# Side-chain swaps in a nanobody directed at a phage DUF7455 protein

The target, a DUF7455 domain-containing protein from an uncultured Caudovirales phage, is represented by this sequence: METTVEERQERKLLIADRCDRCGAQAFVLVKGVAGELYFCGHHYSKNEEALIKFSYEIIDERNFINEKSSSSPI

The starting binder is a 118-residue nanobody: QVQLVESGGGLVQPGGSLRLSCVDSRSSSSYGLMNWYRQAPGKERELVAALIDEVIAAYADSVKGRFTISRDNAKNTVYLQMRDLKPEDTAVYYCNLYDSYYNEDLPWGQGTQVTVSS

In silico complex, binder last:
């Protein structure tokens, strides 16, 4: 029995992961000793310096925001 | 000169409750990160609760479900409501505020002692 190894897109955040400030889709996961928090691009950028101080690790997938909104509806 | 003043500590029995207060002497401040730390004798200071963007609370596993961090904007005061206190919660509690306008941490205050003993 052979298993094909599929090349996986490494996305650590899911569509169901919601910004802890506003409930929009989260693109940044902030890991701190006092817990984990999820942020949309807006609320991560608003609080970036504070979140850097809070965290020991940040998983930043904001580059996917532009891919999902690459065209304006007209 | 900025001075943080912690208060509300005391001696309580196991299972008891306390509400700690942290007052900043400045009248107008935007704090992007507000923390409560504790330090037991012979141990390093540890973060127990954080409040980000004034509304987003995060807690260390050891206190989750028992402690609540909050802010009263009208009084410029940060609170730590502690419930179901345990002997391992015995420590000096400090607040730490990050001033988003000046992009700097405020100096540590003197702390407030919490002692949980029968």
């Amino acid at each position: 029995m052979e298993t094909t190894v599929e090349e996986r897109q490494e996305r650590k955040l899911l569509i169901a992961d919601r910004c802890d400030r506003c409930g929009a889709q989260a693109f940044v996961l902030v890991k701190g000793v006092a817990g984990e928090l999820y942020f949309c691009g807006h609320h991560y950028s608003k609080n970036e310096e504070a979140l850097i101080k809070f965290s020991y690790e940040i998983i930043d997938e904001r580059n996917f925001i532009n891919e999902k909104s690459s065209s304006s509806p007209i | 000169q900025v001075q943080l003043v912690e208060s509300g500590g005391g001696l309580v029995q196991p299972g008891g409750s306390l509400r700690l207060s942290c007052v900043d002497s400045r009248s107008s401040s935007s704090y992007g990160l507000m923390n409560w730390y504790r330090q037991a004798p012979g141990k390093e200071r540890e973060l127990v609760a954080a409040l980000i963007d004034e509304v987003i609370a995060a807690y260390a596993d050891s206190v989750k479900g028992r402690f609540t961090i909050s802010r009263d904007n009208a009084k410029n005061t940060v609170y730590l409501q502690m419930r179901d206190l345990k002997p391992e919660d015995t420590a000096v509690y400090y607040c730490n505020l990050y001033d988003s306008y000046y992009n700097e941490d405020l100096p540590w205050g003197q702390g407030t002692q919490v002692t949980v003993s029968s």

Numbering runs sequentially along each chain and follows no antibody scheme. All structures are computer models, and every effect on binding is predicted from them rather than measured.

The site centres on target Leu37, Phe39, Ala50, Leu51 and Phe54, a hydrophobic surface spanning strand and helix. Around it lie the charged Asp20, Arg21, Lys46, Glu49 and Lys53, the polar Asn47, and a loop from Val33 to Gly35. The nanobody engages it mainly through CDR2, supported by CDR1, CDR3 and the framework. Each design is built on and compared with the template, the best sequence so far.

## 1. Tyrosine 98 to tryptophan

This CDR3 swap, applied to the starting nanobody, yields a tighter predicted binder. Both rings rest against target Glu49, Ala50 and Lys53, so the larger indole probably covers the same helical patch more fully. Trp98 enters the template.

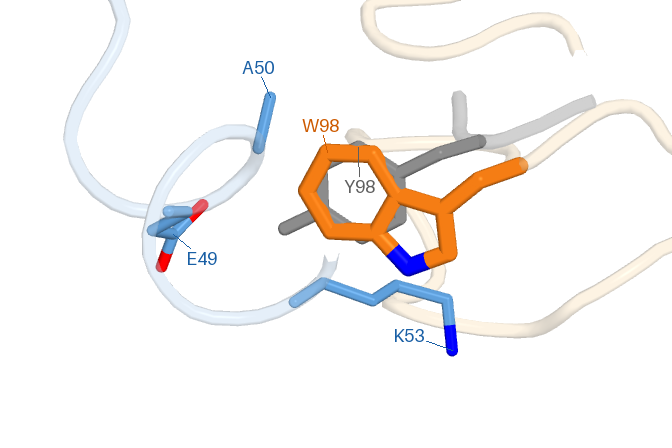
Tyrosine 98 (gray) to tryptophan (orange), with target Glu49, Ala50 and Lys53 in blue. Only one of the repeated predictions is pictured each time, with dashes for its possible hydrogen bonds; only those that persist from model to model count as bonds in the text.

## 2. Aspartate 53 to glutamine

According to the structural model, this CDR2 swap decreases binding. Asp53 forms salt bridges with target Arg21 and Lys46, whereas the glutamine variant cannot be placed reliably. A neutral amide presumably cannot replace a carboxylate between two positive charges, and Asp53 stays.

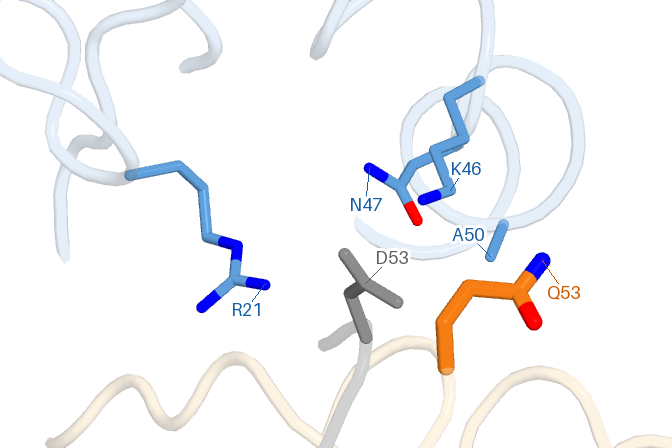
Aspartate 53 to glutamine, beside target Arg21, Lys46 and Asn47.

## 3. Isoleucine 56 to valine

Tighter binding is computed for this CDR2 swap. Valine keeps isoleucine's contacts with target Arg21, Leu37 and Phe39 and adds Asp20, while binder Asp53 gains a hydrogen bond to target Asn47. Removing one carbon may let the loop settle closer. Val56 is carried forward.

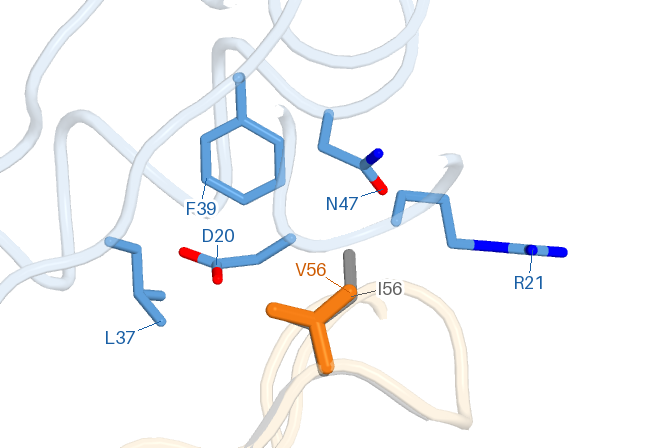
Isoleucine 56 to valine, among target Asp20, Arg21, Leu37 and Phe39.

## 4. Alanine 58 to serine and asparagine 103 to lysine

Together these swaps yield a binder expected to hold more tightly. In CDR2, Ser58 preserves alanine's packing against target Leu37 and Phe54 and adds a hydrogen bond to the Ala34 backbone. In CDR3, Lys103 forms a salt bridge with target Glu49, where asparagine had no lasting partner. Framework Leu47 also reaches target Phe54. Either swap could account for the gain, and both join the template.

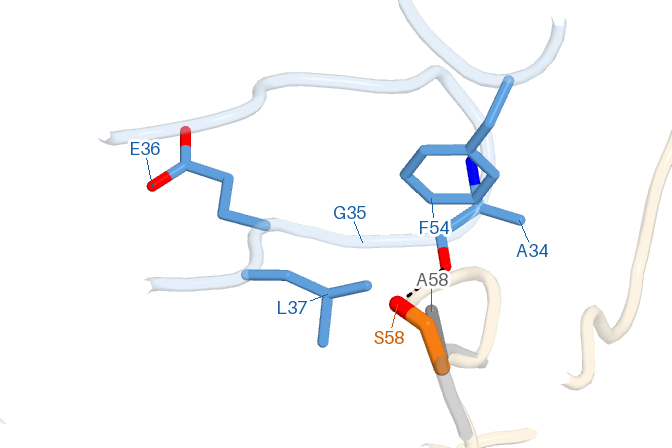
Alanine 58 to serine, near target Ala34, Leu37 and Phe54.

## 5. Glycine 32 to asparagine

In the model, this CDR1 swap leaves binding essentially unaffected. Glycine only grazes target Ala50, while asparagine hydrogen-bonds to target Asn47. The new bond may merely repay the cost of stripping water from the amide. The template is unchanged.

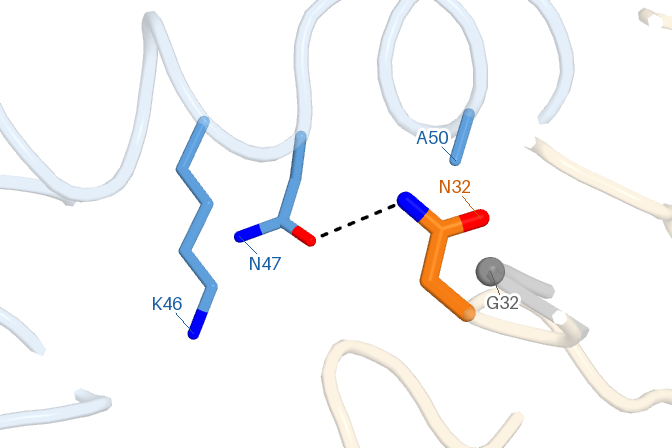
Glycine 32 to asparagine, facing target Lys46, Asn47 and Ala50.

## 6. Serine 29 to aspartate

Computed binding is about the same after this CDR1 swap. Neither residue holds a contact with the target, which probably explains why the added charge matters little. The swap is set aside.

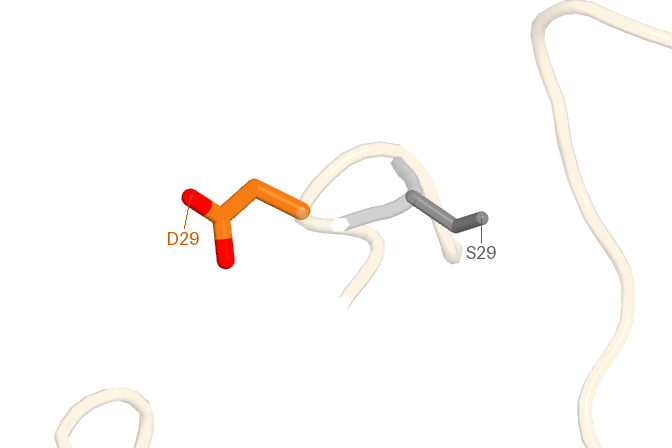
Serine 29 to aspartate, with no target residue near enough to draw.

## 7. Aspartate 53 to histidine

This swap yields a far looser predicted binder. The template's Asp53 bridges target Arg21 and Lys46 and hydrogen-bonds to Asn47; with histidine, no dependable arrangement emerges. Like glutamine, histidine is larger and lacks the negative charge, suggesting a need for a compact anion. Asp53 remains.

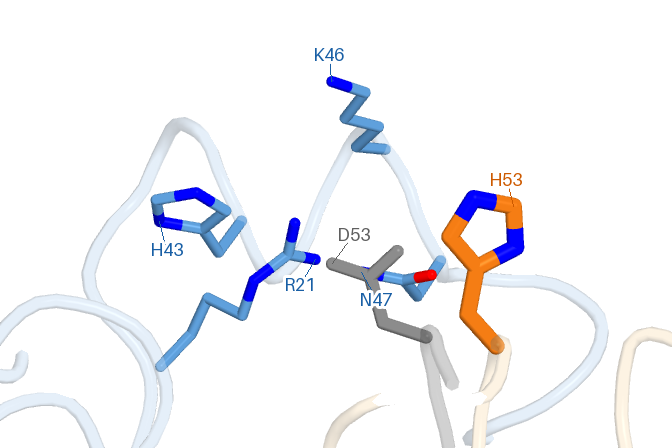
Aspartate 53 to histidine, among target Arg21, His43, Lys46 and Asn47.

## 8. Glutamate 54 to glycine, serine 58 to alanine and tryptophan 98 to tyrosine

According to the model, these swaps greatly decrease binding. They remove the hydroxyl that bonds to target Ala34 and shrink the ring lying on the helix. Glu54 has no stable target partner, although glycine could loosen CDR2. The variant's placement is uncertain, the contributions are inseparable, and the template stands.

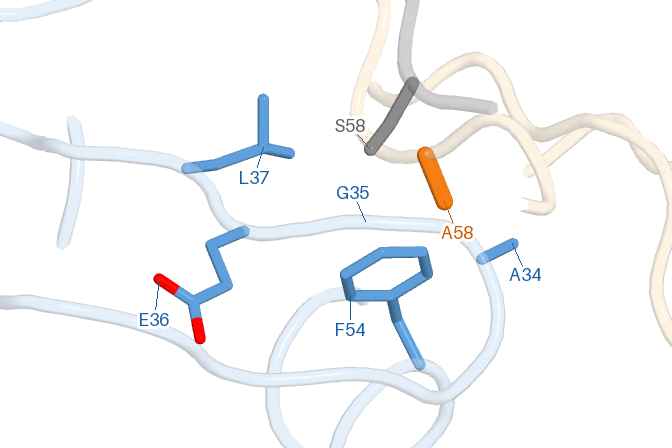
Serine 58 to alanine, with the variant overlaid on the earlier pose near target Ala34, Leu37 and Phe54.

## 9. Valine 56 to histidine and aspartate 105 to glutamine

Much weaker binding is computed for this pair, which is discarded. Histidine puts a bulky polar ring where valine fits against target Leu37 and Phe39, and glutamine removes the CDR3 charge paired with target Lys53. Either could be responsible, and there is no trustworthy complex to inspect.

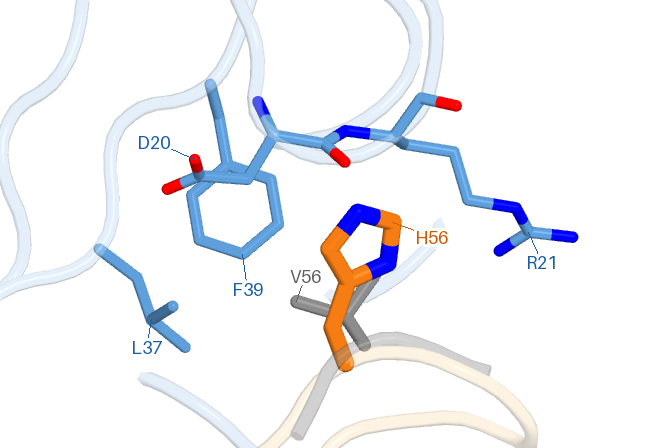
Valine 56 to histidine, beside target Asp20, Arg21, Leu37 and Phe39.

## 10. Leucine 106 to threonine

This CDR3 swap yields a binder predicted to be roughly equivalent to the template. Neither side chain engages the target steadily, consistent with a position outside the interface. Leu106 is retained.

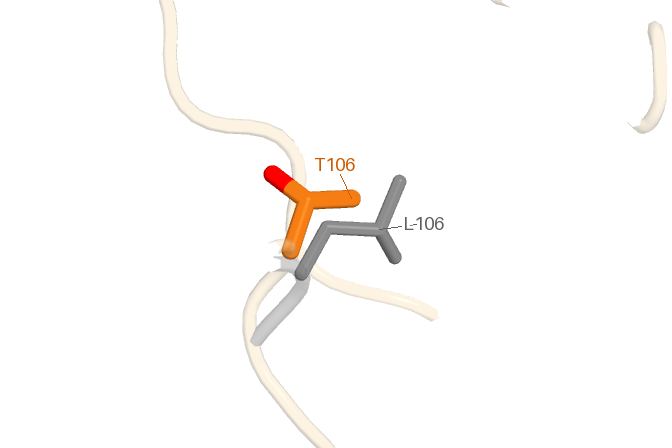
Leucine 106 to threonine, with no target residue within drawing range.

## 11. Isoleucine 52 to asparagine

The model indicates that this CDR2 swap decreases binding. Isoleucine lies against target Asn47, Leu51 and Phe54, whereas asparagine hydrogen-bonds to target Asp20 in a different pose. The polar bond appears to be a poor exchange for hydrophobic packing, and Ile52 stays.

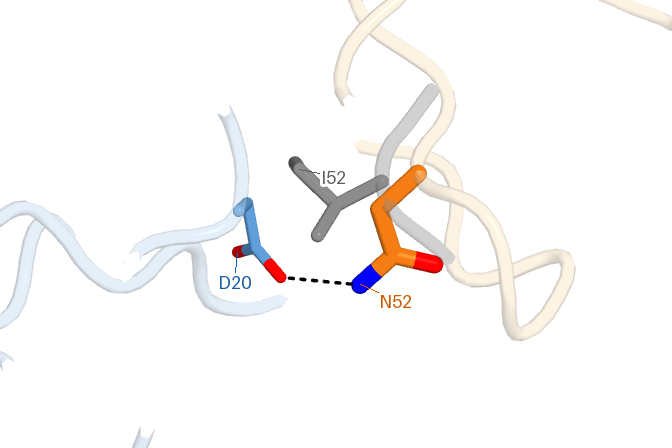
Isoleucine 52 to asparagine near target Asp20, with the old binder overlaid on the new pose.

## 12. Serine 29 to aspartate, glycine 32 to asparagine and alanine 57 to proline

The computation gives tighter binding for this combination. Asp29 still lacks a partner, Asn32 again bonds to target Asn47, and Pro57, like alanine, only brushes target Leu37. Binder Ile52 now contacts Leu37 as well. Since the first two swaps were neutral alone, proline may help by stiffening CDR2, but it is never tested singly and the effect could be joint. All three enter the template.

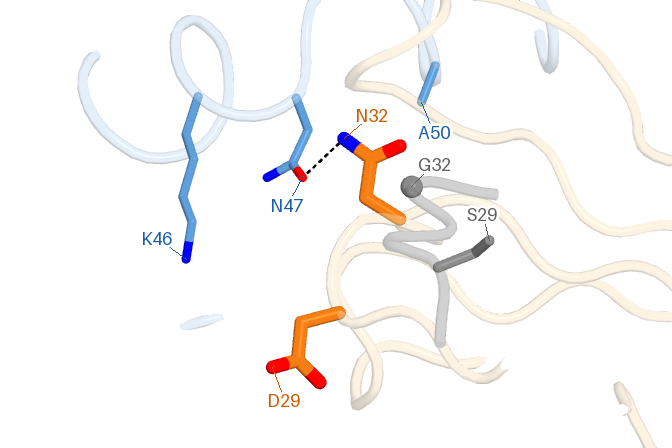
Glycine 32 to asparagine and serine 29 to aspartate, with target Lys46, Asn47 and Ala50.

## 13. Proline 57 to alanine, serine 58 to alanine and tryptophan 98 to tyrosine

These reversions yield a much looser binder in the prediction. Position 58 loses its hydrogen bond to target Ala34, and binder Ile52 loses contact with target Leu37. Tyr98 gains a hydrogen bond to target Glu49, apparently without compensating. Pro57, Ser58 and Trp98 seem valuable as a group and are kept.

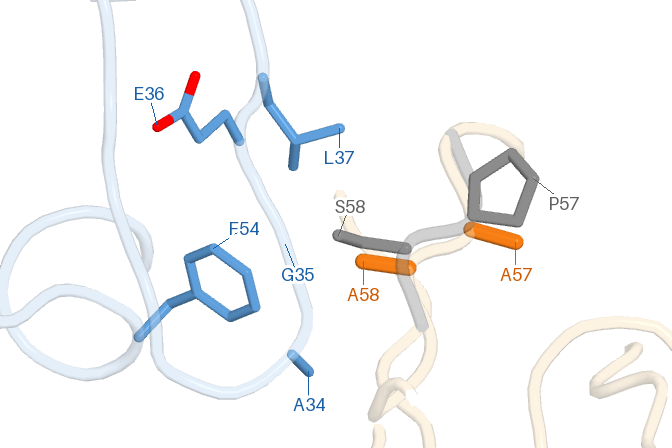
Serine 58 to alanine and proline 57 to alanine, near target Ala34, Leu37 and Phe54.

## 14. Tyrosine 59 to aspartate

As modelled, this CDR2 swap decreases binding. The Tyr59 backbone hydrogen-bonds to the backbone of target Ala34 and Gly35, which aspartate scarcely reaches. Nearby contacts shift: binder Glu54 gains a salt bridge with target Arg21, while binder Val56 leaves Asp20 and Arg21. A side chain can thus matter for backbone bonds, probably by positioning the chain. Tyr59 remains.

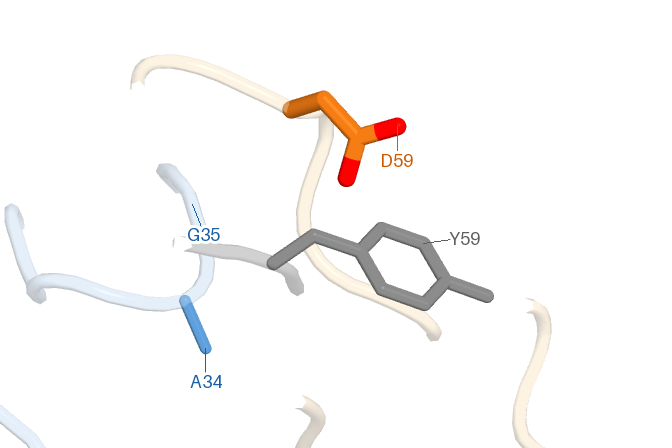
Tyrosine 59 to aspartate beside target Ala34 and Gly35, with the old binder overlaid on the new pose.

## 15. Serine 58 to tyrosine

Far weaker binding is computed for this swap. Serine nestles between target Ala34, Leu37 and Phe54, whereas the tyrosine variant finds no convincing fit. The ring is probably too large for that space, and the template keeps Ser58.

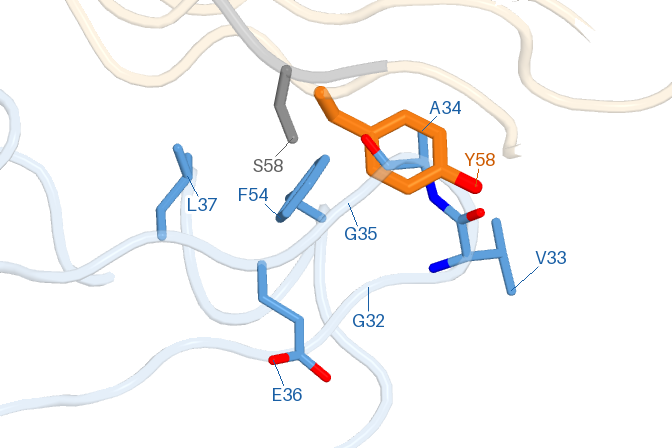
Serine 58 to tyrosine, with the variant overlaid on the earlier pose near target Ala34, Leu37 and Phe54.

## 16. Valine 55 to proline, serine 58 to phenylalanine and serine 100 to lysine

Applied together, these swaps yield a far looser predicted binder and are dropped. In the template, Val55 leans on target Arg21 and Ser100 skims target Glu49; the variant's contacts cannot be assigned. Crowding at position 58 would agree with the tyrosine result, though the other swaps may contribute.

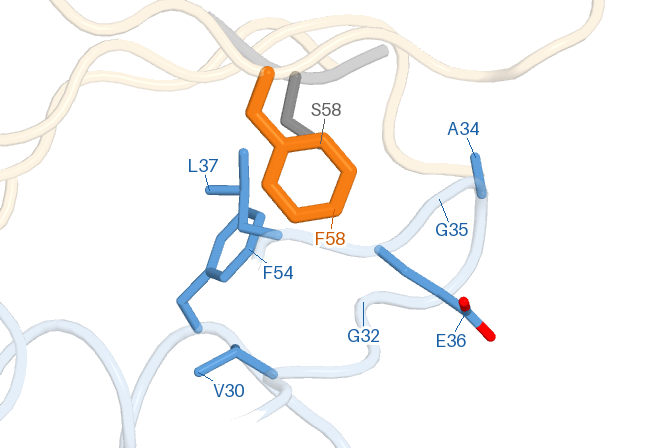
Serine 58 to phenylalanine, among target Ala34, Gly35, Leu37 and Phe54.

## 17. Aspartate 53 to glutamine and serine 58 to threonine

According to the model, this pair sharply decreases binding. Glutamine, already unfavorable alone, removes the charge facing target Arg21 and Lys46. Threonine keeps a hydroxyl, but its methyl may crowd the space beside target Ala34, a possibility the poorly defined complex cannot confirm. Neither swap is adopted.

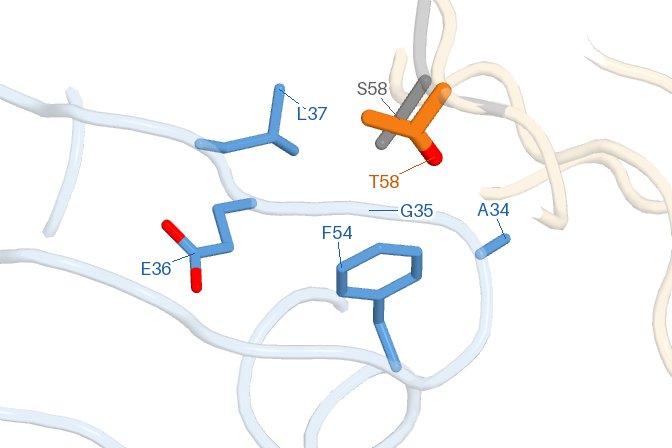
Serine 58 to threonine, beside target Ala34, Leu37 and Phe54.

## 18. Asparagine 32 to serine and aspartate 105 to lysine

Computed binding is much weaker with these swaps. Serine may be too short to reach target Asn47 as asparagine does, and lysine puts a like charge where Asp105 paired with target Lys53. Repulsion is plausible, but the binder's position is unresolved and neither swap is isolated. The template stands.

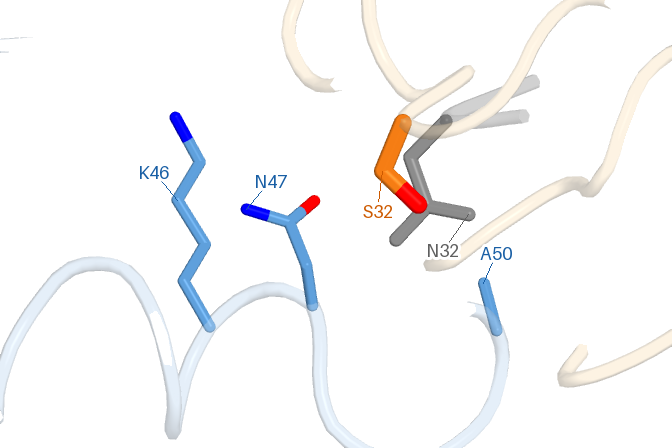
Asparagine 32 to serine, facing target Lys46, Asn47 and Ala50.

## The final design and the target's preferences

Design 12 is the best overall and is predicted to bind far better than the start, through a confidently modelled interface. It carries Asp29, Asn32, Val56, Pro57, Ser58, Trp98 and Lys103.

Its sequence is: QVQLVESGGGLVQPGGSLRLSCVDSRSSDSYNLMNWYRQAPGKERELVAALIDEVVPSYADSVKGRFTISRDNAKNTVYLQMRDLKPEDTAVYYCNLWDSYYKEDLPWGQGTQVTVSS

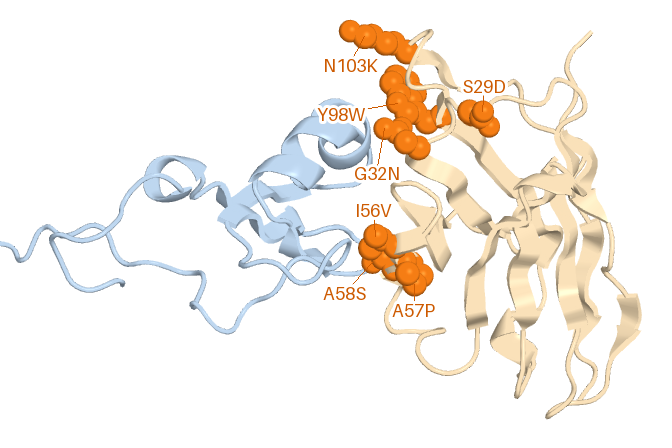
The final complex, with the target pale blue, the binder pale orange and the side chains that differ from the start as orange spheres.

The predictions favor a closely fitted CDR2: hydrophobic Ile52 against target Leu51 and Phe54, acidic Asp53 between target Arg21 and Lys46, and compact Val56 against target Leu37. Small Ser58 and the Tyr59 backbone supply hydrogen bonds to the target loop at Ala34. In CDR3, they favor a broad aromatic ring at position 98. Complementary charges, Lys103 for target Glu49 and Asp105 for target Lys53, also appear suitable, although their support, like that for Asn32 and Pro57, comes from combined swaps.

Swaps away from the interface, at binder positions 29 and 106, achieve little alone. The predictions argue against losing the charge at 53, placing a polar amide at 52, an aromatic ring at 58 or aspartate at 59, and probably against giving up the acid at 105.